The target is the molecular chaperone DnaJ from Verrucomicrobiota.

Target sequence: MRSEIFRERVAKDPHNTLFRYSLGQALFDEKAYADAQEHLELCVNSRDDWMMPRILLGKVLLETGDTAAAKPILEDALQLAVVQHHDDPAAELRSILEDLN

Starting nanobody, numbered sequentially along its chain: EVQLVESGGRLVRTGGSLRLSCAASGSSISTYNMGWFRQAPGKEREVVALIGKSGDITWHADFVKGRFTISRDNAKNTVYLQMNSLKPEDTAVYYCAALNIGLRKKYWGQGTQVTVSS

This is the structural model for those sequences.
């Protein structure tokens, strides 16, 4: 599985947040949401300005039914998408957040 | 509401070691991801190390690669930062933080000064 590749890379270079994000993404794609959440939380807390792990963590929390925790994280991701000029992610996030109302 | 008090910061020589402690009260840290951050004069606060709720998953910033180790003891409601092979560049105020997922705010201690001399 793709997550096994990135798990080995993270073990070999635990400082590398790109490898940890890739692990989180692989786990999300494999529907291993609890594991994905752990790694994505570290990514989110490692940098205040990193949009992608916030989007993915929000989606993980929606998939596990924790809408209350997901919403503020997705709102933070939307703010980053707007400030960083990521138009397609911003449109997607607006749609997701509108559906949670 | 969790309250955090850091301790252990002092003057040490280059190459020395230091252990910082972060004592928590008001709430158990078992429900928080925890972190150590630092702020040098004239610089923005930066993350040094992070540790998950159980202590099984840790992350350390590249600039402390192999020199610092975060740990936690939930029974003692305490988080630690073991700092080895200290360099003058490590001189900063070190802050402990409690990180609650779903909140946009971090809970901070008041900081402890670490000064590394040549």
């Amino acid at each position: 599985m793709r997550s096994e590749i990135f798990r080995e890379r993270v073990a070999k270079d635990p400082h590398n947040t790109l490898f940890r994000y890739s692990l989180g993404q692989a786990l999300f794609d494999e529907k291993a949401y609890a594991d994905a959440q752990e790694h994505l939380e570290l990514c989110v807390n490692s940098r205040d300005d990193w949009m992608m792990p916030r989007i993915l963590l929000g989606k993980v929390l929606l998939e596990t039914g924790d809408t209350a925790a997901a919403k503020p994280i997705l709102e933070d991701a939307l703010q980053l998408a707007v400030v960083q000029h990521h138009d397609d992610p911003a449109a997607e996030l607006r749609s997701i957040l509108e559906d949670l109302n | 509401e969790v309250q955090l008090v850091e301790s252990g910061g002092r003057l040490v020589r280059t190459g020395g070691s230091l252990r910082l402690s972060c004592a928590a009260s008001g709430s158990s840290i078992s429900t928080y991801n925890m972190g150590w951050f630092r702020q040098a004069p004239g610089k923005e606060r930066e993350v040094v190390a992070l540790i998950g709720k159980s202590g099984d998953i840790t992350w350390h910033a590249d600039f402390v690669k192999g020199r610092f180790t975060i740990s936690r003891d939930n029974a003692k409601n305490t988080v630690y930062l073991q700092m080895n092979s200290l360099k003058p560049e490590d001189t900063a105020v070190y802050y402990c933080a409690a990180l609650n997922i779903g909140l946009r705010k971090k809970y901070w201690g008041q900081g402890t000064q670490v000064t590394v001399s040549s």

All structures and outcomes here are computed rather than measured, so every effect on binding is a prediction.

## Design 1: positions 33 and 99

The binder edits Asn33→Tyr and Leu99→Gln give a design that scores far below the starting nanobody, which serves as the reference. In the reference, Asn33 in CDR1 hydrogen-bonds to target Glu41, and Leu99 in CDR3 rests against target Asn45. The edited binder cannot be placed reliably, so its contacts are unknown. A bulky ring at 33 or a polar amide at 99 could each disturb the fit against this target helix.

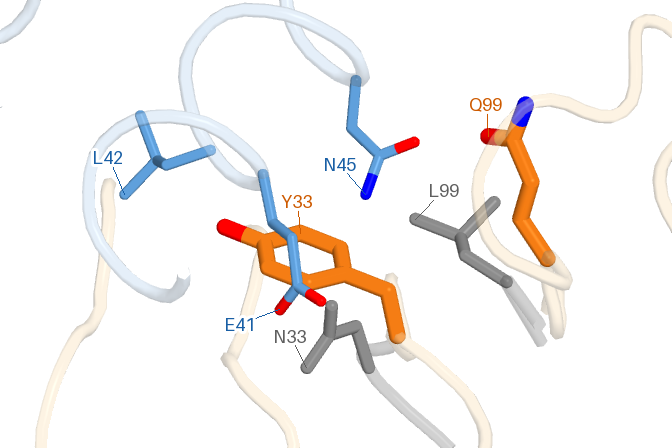
Asn33→Tyr and Leu99→Gln near target Glu41, Leu42 and Asn45, with old side chains gray, new ones orange and target residues blue. These views use one predicted model apiece and draw its polar contacts as dashes; the text goes by what most predictions agree on, which may be fewer bonds.

## Design 2: positions 33 and 101

With Asn33→Ser and Ile101→Val, the binder scores about level with the reference, and neither edit is kept. Ser33 gives up the hydrogen bond to target Glu41 and only grazes it. Val101 still covers target Glu41, Leu57 and Ile73, as isoleucine does, while binder His60 gains packing against target His15. The hydrogen bond from Asn33 seems either dispensable or easily offset.

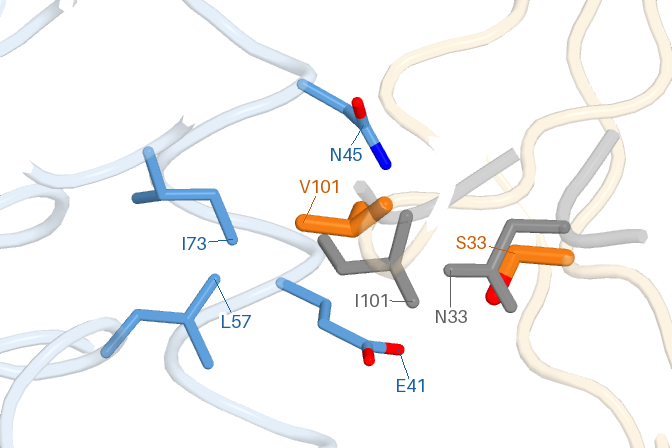
Ile101→Val and Asn33→Ser beside target Glu41, Asn45, Leu57 and Ile73.

## Design 3: positions 57 and 59

The CDR2 edits Ile57→Ser and Trp59→Ser leave the design roughly even with the reference, which stands. Ser57 trades packing against target Glu38, His39 and Leu42 for a hydrogen bond to Glu38. Trp59 bonds to the backbone of target His15 and lies across His15, Thr17, Leu42 and Ser46, whereas Ser59 merely brushes the surface.

New polar contacts may compensate. Binder Asn33 bonds to target Asn45, binder Lys53 forms a salt bridge with target Glu41, and binder Arg104 bonds to the backbone of target Pro72.

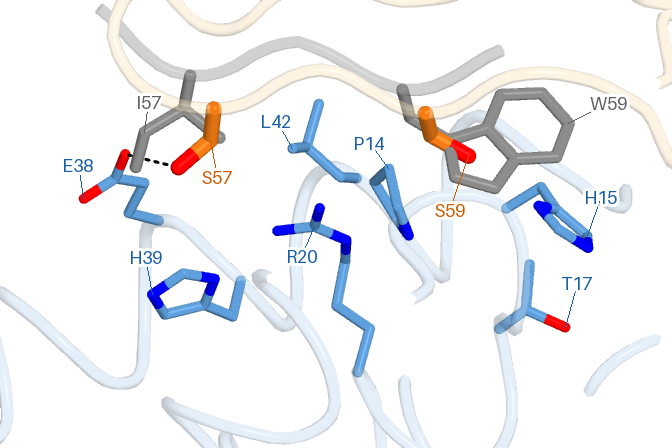
Trp59→Ser and Ile57→Ser with target His15, Thr17, Glu38, His39 and Leu42.

## Design 4: positions 57 and 99

Pairing Ile57→Leu with Leu99→Tyr drops the binder far below the reference. No dependable complex emerges to show what becomes of the packing of Ile57 against target Glu38, His39 and Leu42, or of Leu99 against target Asn45. Since design 1 also replaces Leu99, suspicion falls on that position, although neither design isolates it.

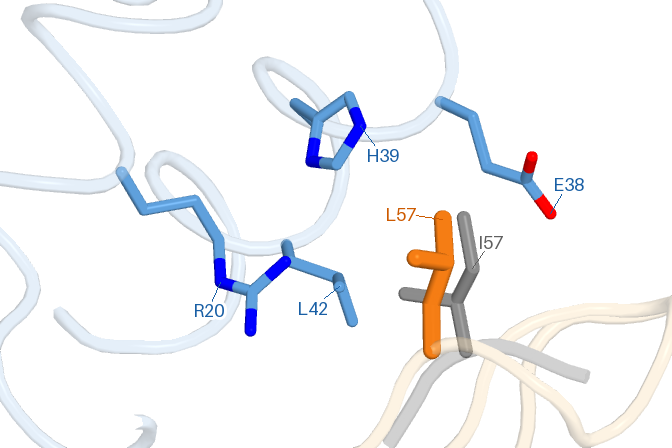
Binder Ile57→Leu among target Arg20, Glu38, His39 and Leu42.

## Design 5: positions 53 and 106

Lys53→Arg and Lys106→Arg together score above the reference, and this design takes its place. Binder Lys53 has no consistent partner, and Lys106 only skims target Asp48. After the edits, Arg53 forms a salt bridge with target Glu41, and Arg106 forms one with target Asp48. The charge is unchanged, so the gain probably reflects geometry: arginine reaches farther than lysine, and its flat guanidinium group pairs well with a carboxylate.

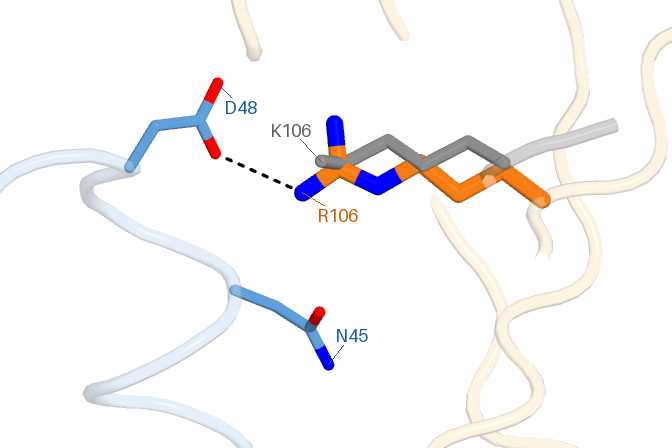
Lys106→Arg next to target Asn45 and Asp48.

## Design 6: positions 50 and 101

A binder carrying Leu50→Gln and Ile101→Leu scores far below the new reference. Leu50 lies against target Asn45 and Ser46; Gln50 leaves Ser46, contacts Leu42 and Asn45, and hydrogen-bonds to the Leu42 backbone. Leu101 keeps target Glu41 and Ile73 but exchanges target Leu57 for Gln37. The cost of stripping water from an amide at 50, the lost hydrophobic contact at 101, or both may outweigh the added bond.

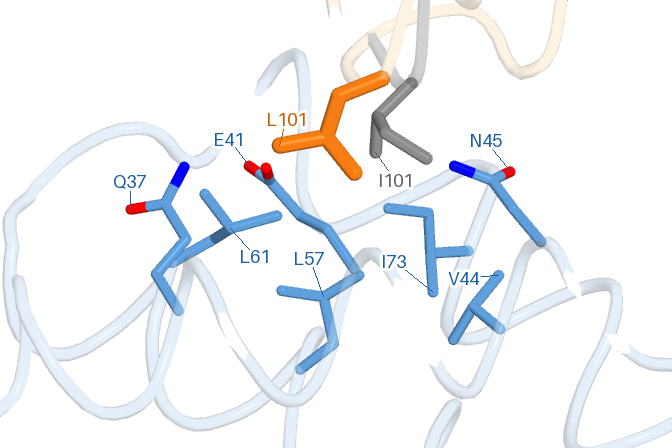
Ile101→Leu facing target Gln37, Glu41, Leu57 and Ile73.

## Design 7: positions 50 and 52

Leu50→Thr with Gly52→Trp also lands far below the reference. Binder Leu50 sits on target Asn45 and Ser46, and Gly52 lightly touches target Leu42, but the placement of their replacements is uncertain. Threonine offers less nonpolar surface than leucine, and there may be no room for an indole ring where glycine approaches the helix.

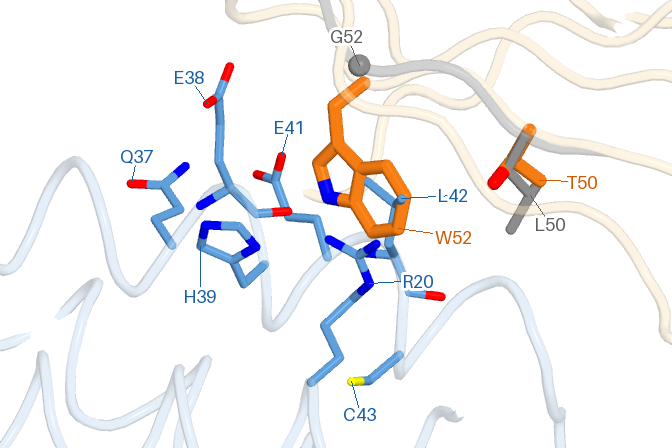
Leu50→Thr and Gly52→Trp, laid onto the earlier design's pose, with target Glu38, His39, Glu41 and Leu42.

## Design 8: positions 102 and 103

The CDR3 edits Gly102→Asp and Leu103→Ile lift the design above the reference, and both are carried forward. Gly102 grazes target Ala68, Ala69 and Pro72, while Asp102 grazes only Pro72. Ile103 just reaches target Asp48, where Leu103 has no lasting contact. Meanwhile binder Arg104 loses its packing against target Pro72 and Asp76, though it keeps its salt bridge, and binder Arg106 loses its bridge to target Asp48. These contacts do not explain the improvement.

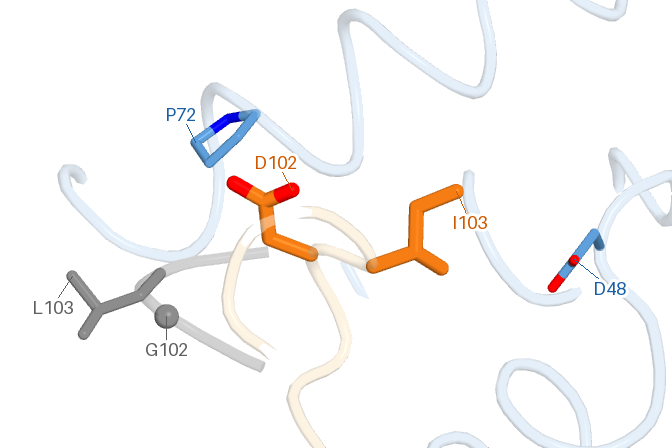
Gly102→Asp and Leu103→Ile near target Asp48 and Pro72, with the old binder laid onto the new pose.

## Design 9: positions 50 and 104

With Leu50→Tyr and Arg104→His, the score falls far below that of the reference, now design 8. There, Leu50 nestles against target Leu42, Asn45 and Ser46, and Arg104 pairs with target Asp76. The variant yields no trustworthy arrangement. Tyrosine may be too large for the leucine's site, and histidine, shorter and mostly neutral, is an unlikely substitute in a salt bridge.

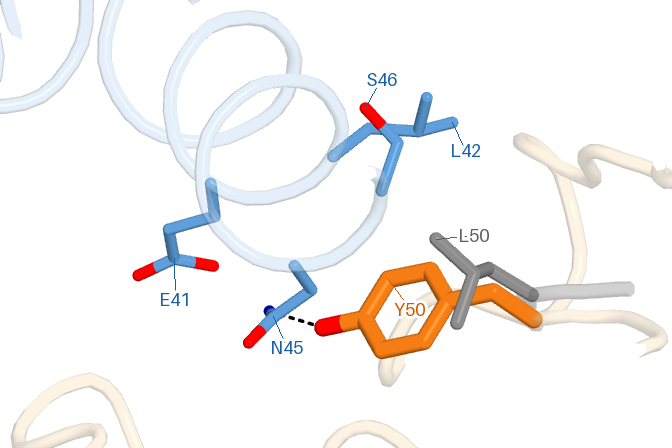
Leu50→Tyr against target Glu41, Leu42, Asn45 and Ser46.

## Design 10: positions 100 and 104

The combination of Asn100→Asp and Arg104→Ser scores far below the reference. Neither new residue holds a contact, so the faint touch of Asn100 on target Asn45 disappears along with the salt bridge from Arg104 to target Asp76. Both edits also make CDR3 more negative, which plausibly suits this acidic surface poorly.

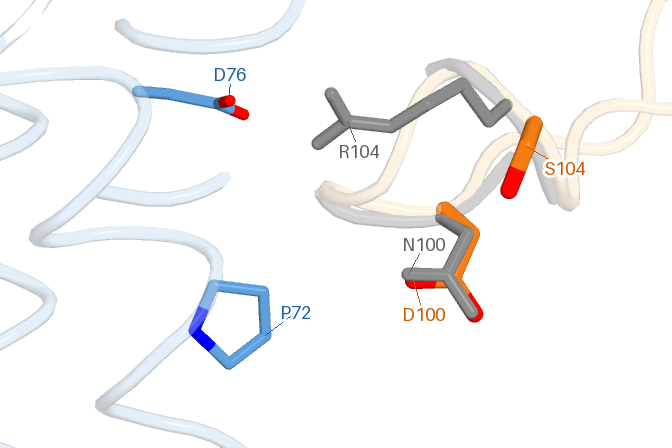
Arg104→Ser and Asn100→Asp with target Pro72 and Asp76.

## Design 11: positions 50 and 58

Leu50→Thr returns alongside Thr58→Gln, and the result is far below the reference. The modelled complex is too uncertain to read. In the reference, Thr58 bonds to target Arg20 through its own backbone, which glutamine could do equally well. Leu50 meets target Leu42, Asn45 and Ser46 by packing, which depends on side-chain shape, so its replacement is the likelier cause.

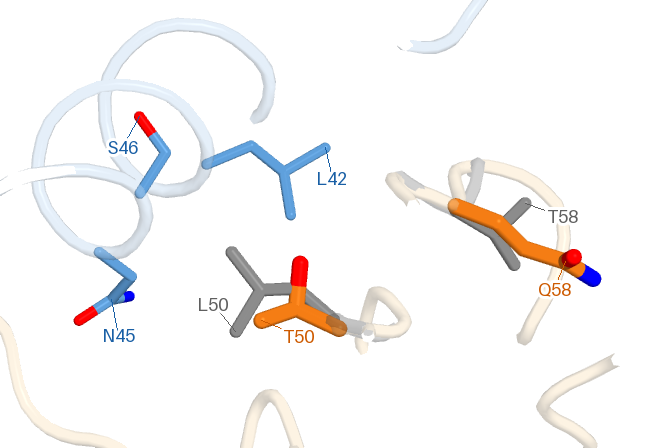
Leu50→Thr and Thr58→Gln with target Leu42, Asn45 and Ser46.

## Design 12: positions 104 and 106

Making Arg104→His and Arg106→Ser puts the binder far below the reference. The edits remove the side chain that bridges to target Asp76 and the one that now hydrogen-bonds to target Asn45, and no clear binding mode is predicted. As in design 10, CDR3 loses positive charge, which supports the inference that this loop needs basic residues.

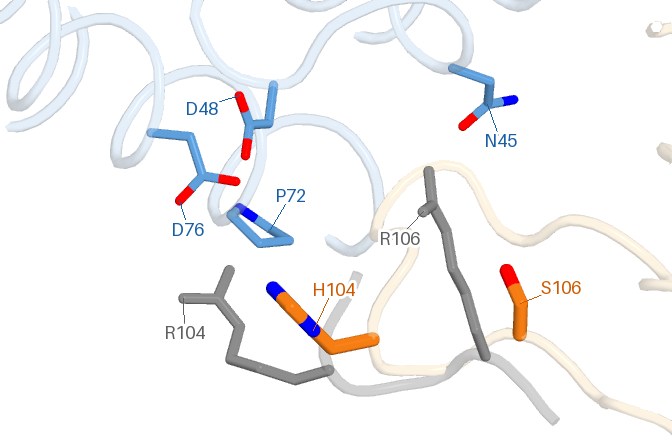
Arg104→His and Arg106→Ser near target Asn45, Asp48, Pro72 and Asp76.

## Design 13: positions 58 and 101

Thr58→Met plus Ile101→Val scores about on a par with the reference and is not adopted. Met58 preserves the backbone hydrogen bond to target Arg20, as expected for a contact that needs no particular side chain. Val101 stays on target Glu41 and Leu57 and swaps Ile73 for Val44. As in design 2, valine appears to be an adequate occupant of this largely hydrophobic patch.

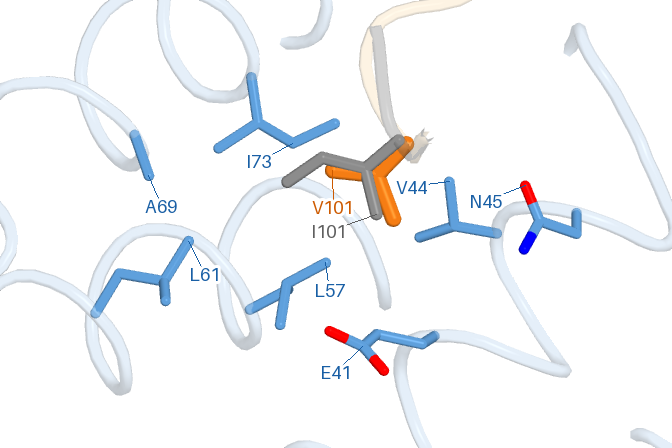
Ile101→Val among target Glu41, Val44, Leu57 and Ile73.

## Design 14: positions 33 and 101

The design with Asn33→Gln and Ile101→Met scores above the reference and replaces it. Asn33 bonds only to target Glu41. Gln33, longer by a methylene, hydrogen-bonds to the side chains of target Glu38 and Asn45 and the backbones of Glu38 and Leu42, while lying against Glu41 and Leu42. Met101 retains target Glu41, Leu57 and Ile73 and extends to Leu61. Binder Arg53 also gains a backbone hydrogen bond and a salt bridge with target Glu38.

Extra reach seems to suit both sites, although the gain cannot be divided between the edits.

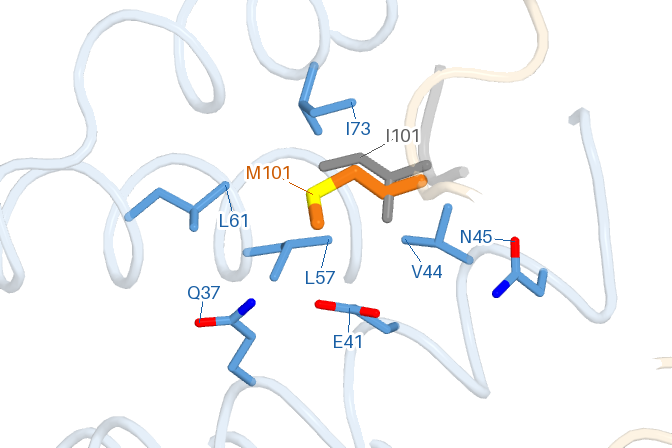
Ile101→Met facing target Glu41, Leu57, Leu61 and Ile73.

## Design 15: positions 33 and 50

Gln33→Leu and Leu50→His send the score far below that of the new reference. The binder finds no convincing position on the target. A leucine side chain at 33 cannot make glutamine's hydrogen bonds to target Glu38, Leu42 and Asn45. Histidine at 50 brings a polar ring to where leucine fits against target Leu42, Asn45 and Ser46. Either could account for the fall.

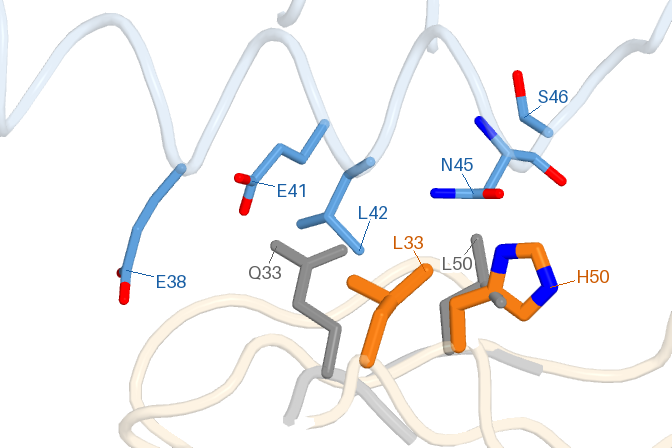
Gln33→Leu and Leu50→His along target Glu38, Glu41, Leu42, Asn45 and Ser46.

## Design 16: positions 33 and 57

Reverting Gln33→Asn while adding Ile57→Leu gives a design that scores below the reference, so both edits are dropped. Asn33 falls back to its bond with target Glu41, and binder Arg53 loses its contacts with target Glu38. The binder's new Leu57 keeps target Glu38 and His39 but no longer meets Leu42. Because Met101 is still present, the decline suggests that Gln33 contributes in its own right, though the edit at 57 may share responsibility.

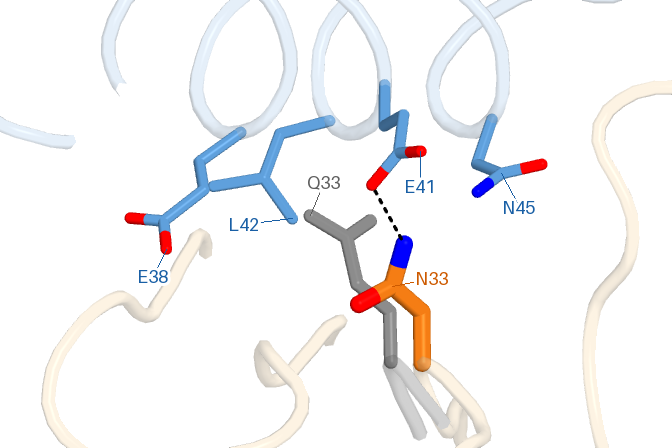
Gln33→Asn beside target Glu38, Glu41, Leu42 and Asn45.

## The resulting binder

Design 14 is the best overall and scores far above the starting nanobody, with a confidently predicted interface. It carries Asn33→Gln, Lys53→Arg, Ile101→Met, Gly102→Asp, Leu103→Ile and Lys106→Arg.

Final sequence: EVQLVESGGRLVRTGGSLRLSCAASGSSISTYQMGWFRQAPGKEREVVALIGRSGDITWHADFVKGRFTISRDNAKNTVYLQMNSLKPEDTAVYYCAALNMDIRKRYWGQGTQVTVSS

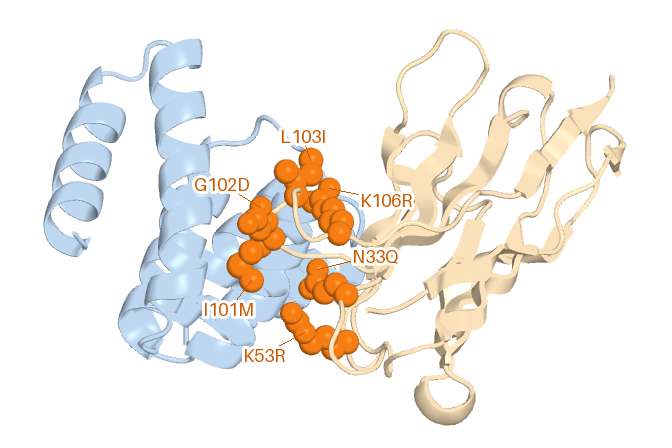
The whole final complex, with the target pale blue, the binder pale orange and side chains that differ from the start as orange spheres.

## What this target wants

The predictions favor a close fit along the target helix from Glu38 to Ser46. Binder position 33 does best with a long hydrogen-bonding side chain, glutamine, while positions 50 and 99 favor leucine. At 101 they favor an aliphatic side chain that stays on target Leu57, with methionine also reaching target Leu61.

Around this core, they favor arginines: binder Arg53 for target Glu38 and Glu41, Arg104 for target Asp76, and Arg106 near target Asn45 and Asp48. Net charge alone is no guide, since binder Asp102 belongs to an improved design despite ending up near target Asp76. Binder position 58 acts through its backbone and accepts methionine. Binder Ile57 and Trp59 provide broad packing, yet serines at both are tolerated in the starting nanobody.

The edits to avoid are replacements of binder Leu50, Leu99 or Arg104. None is tested alone, but every design containing one is predicted to fare far worse than its reference.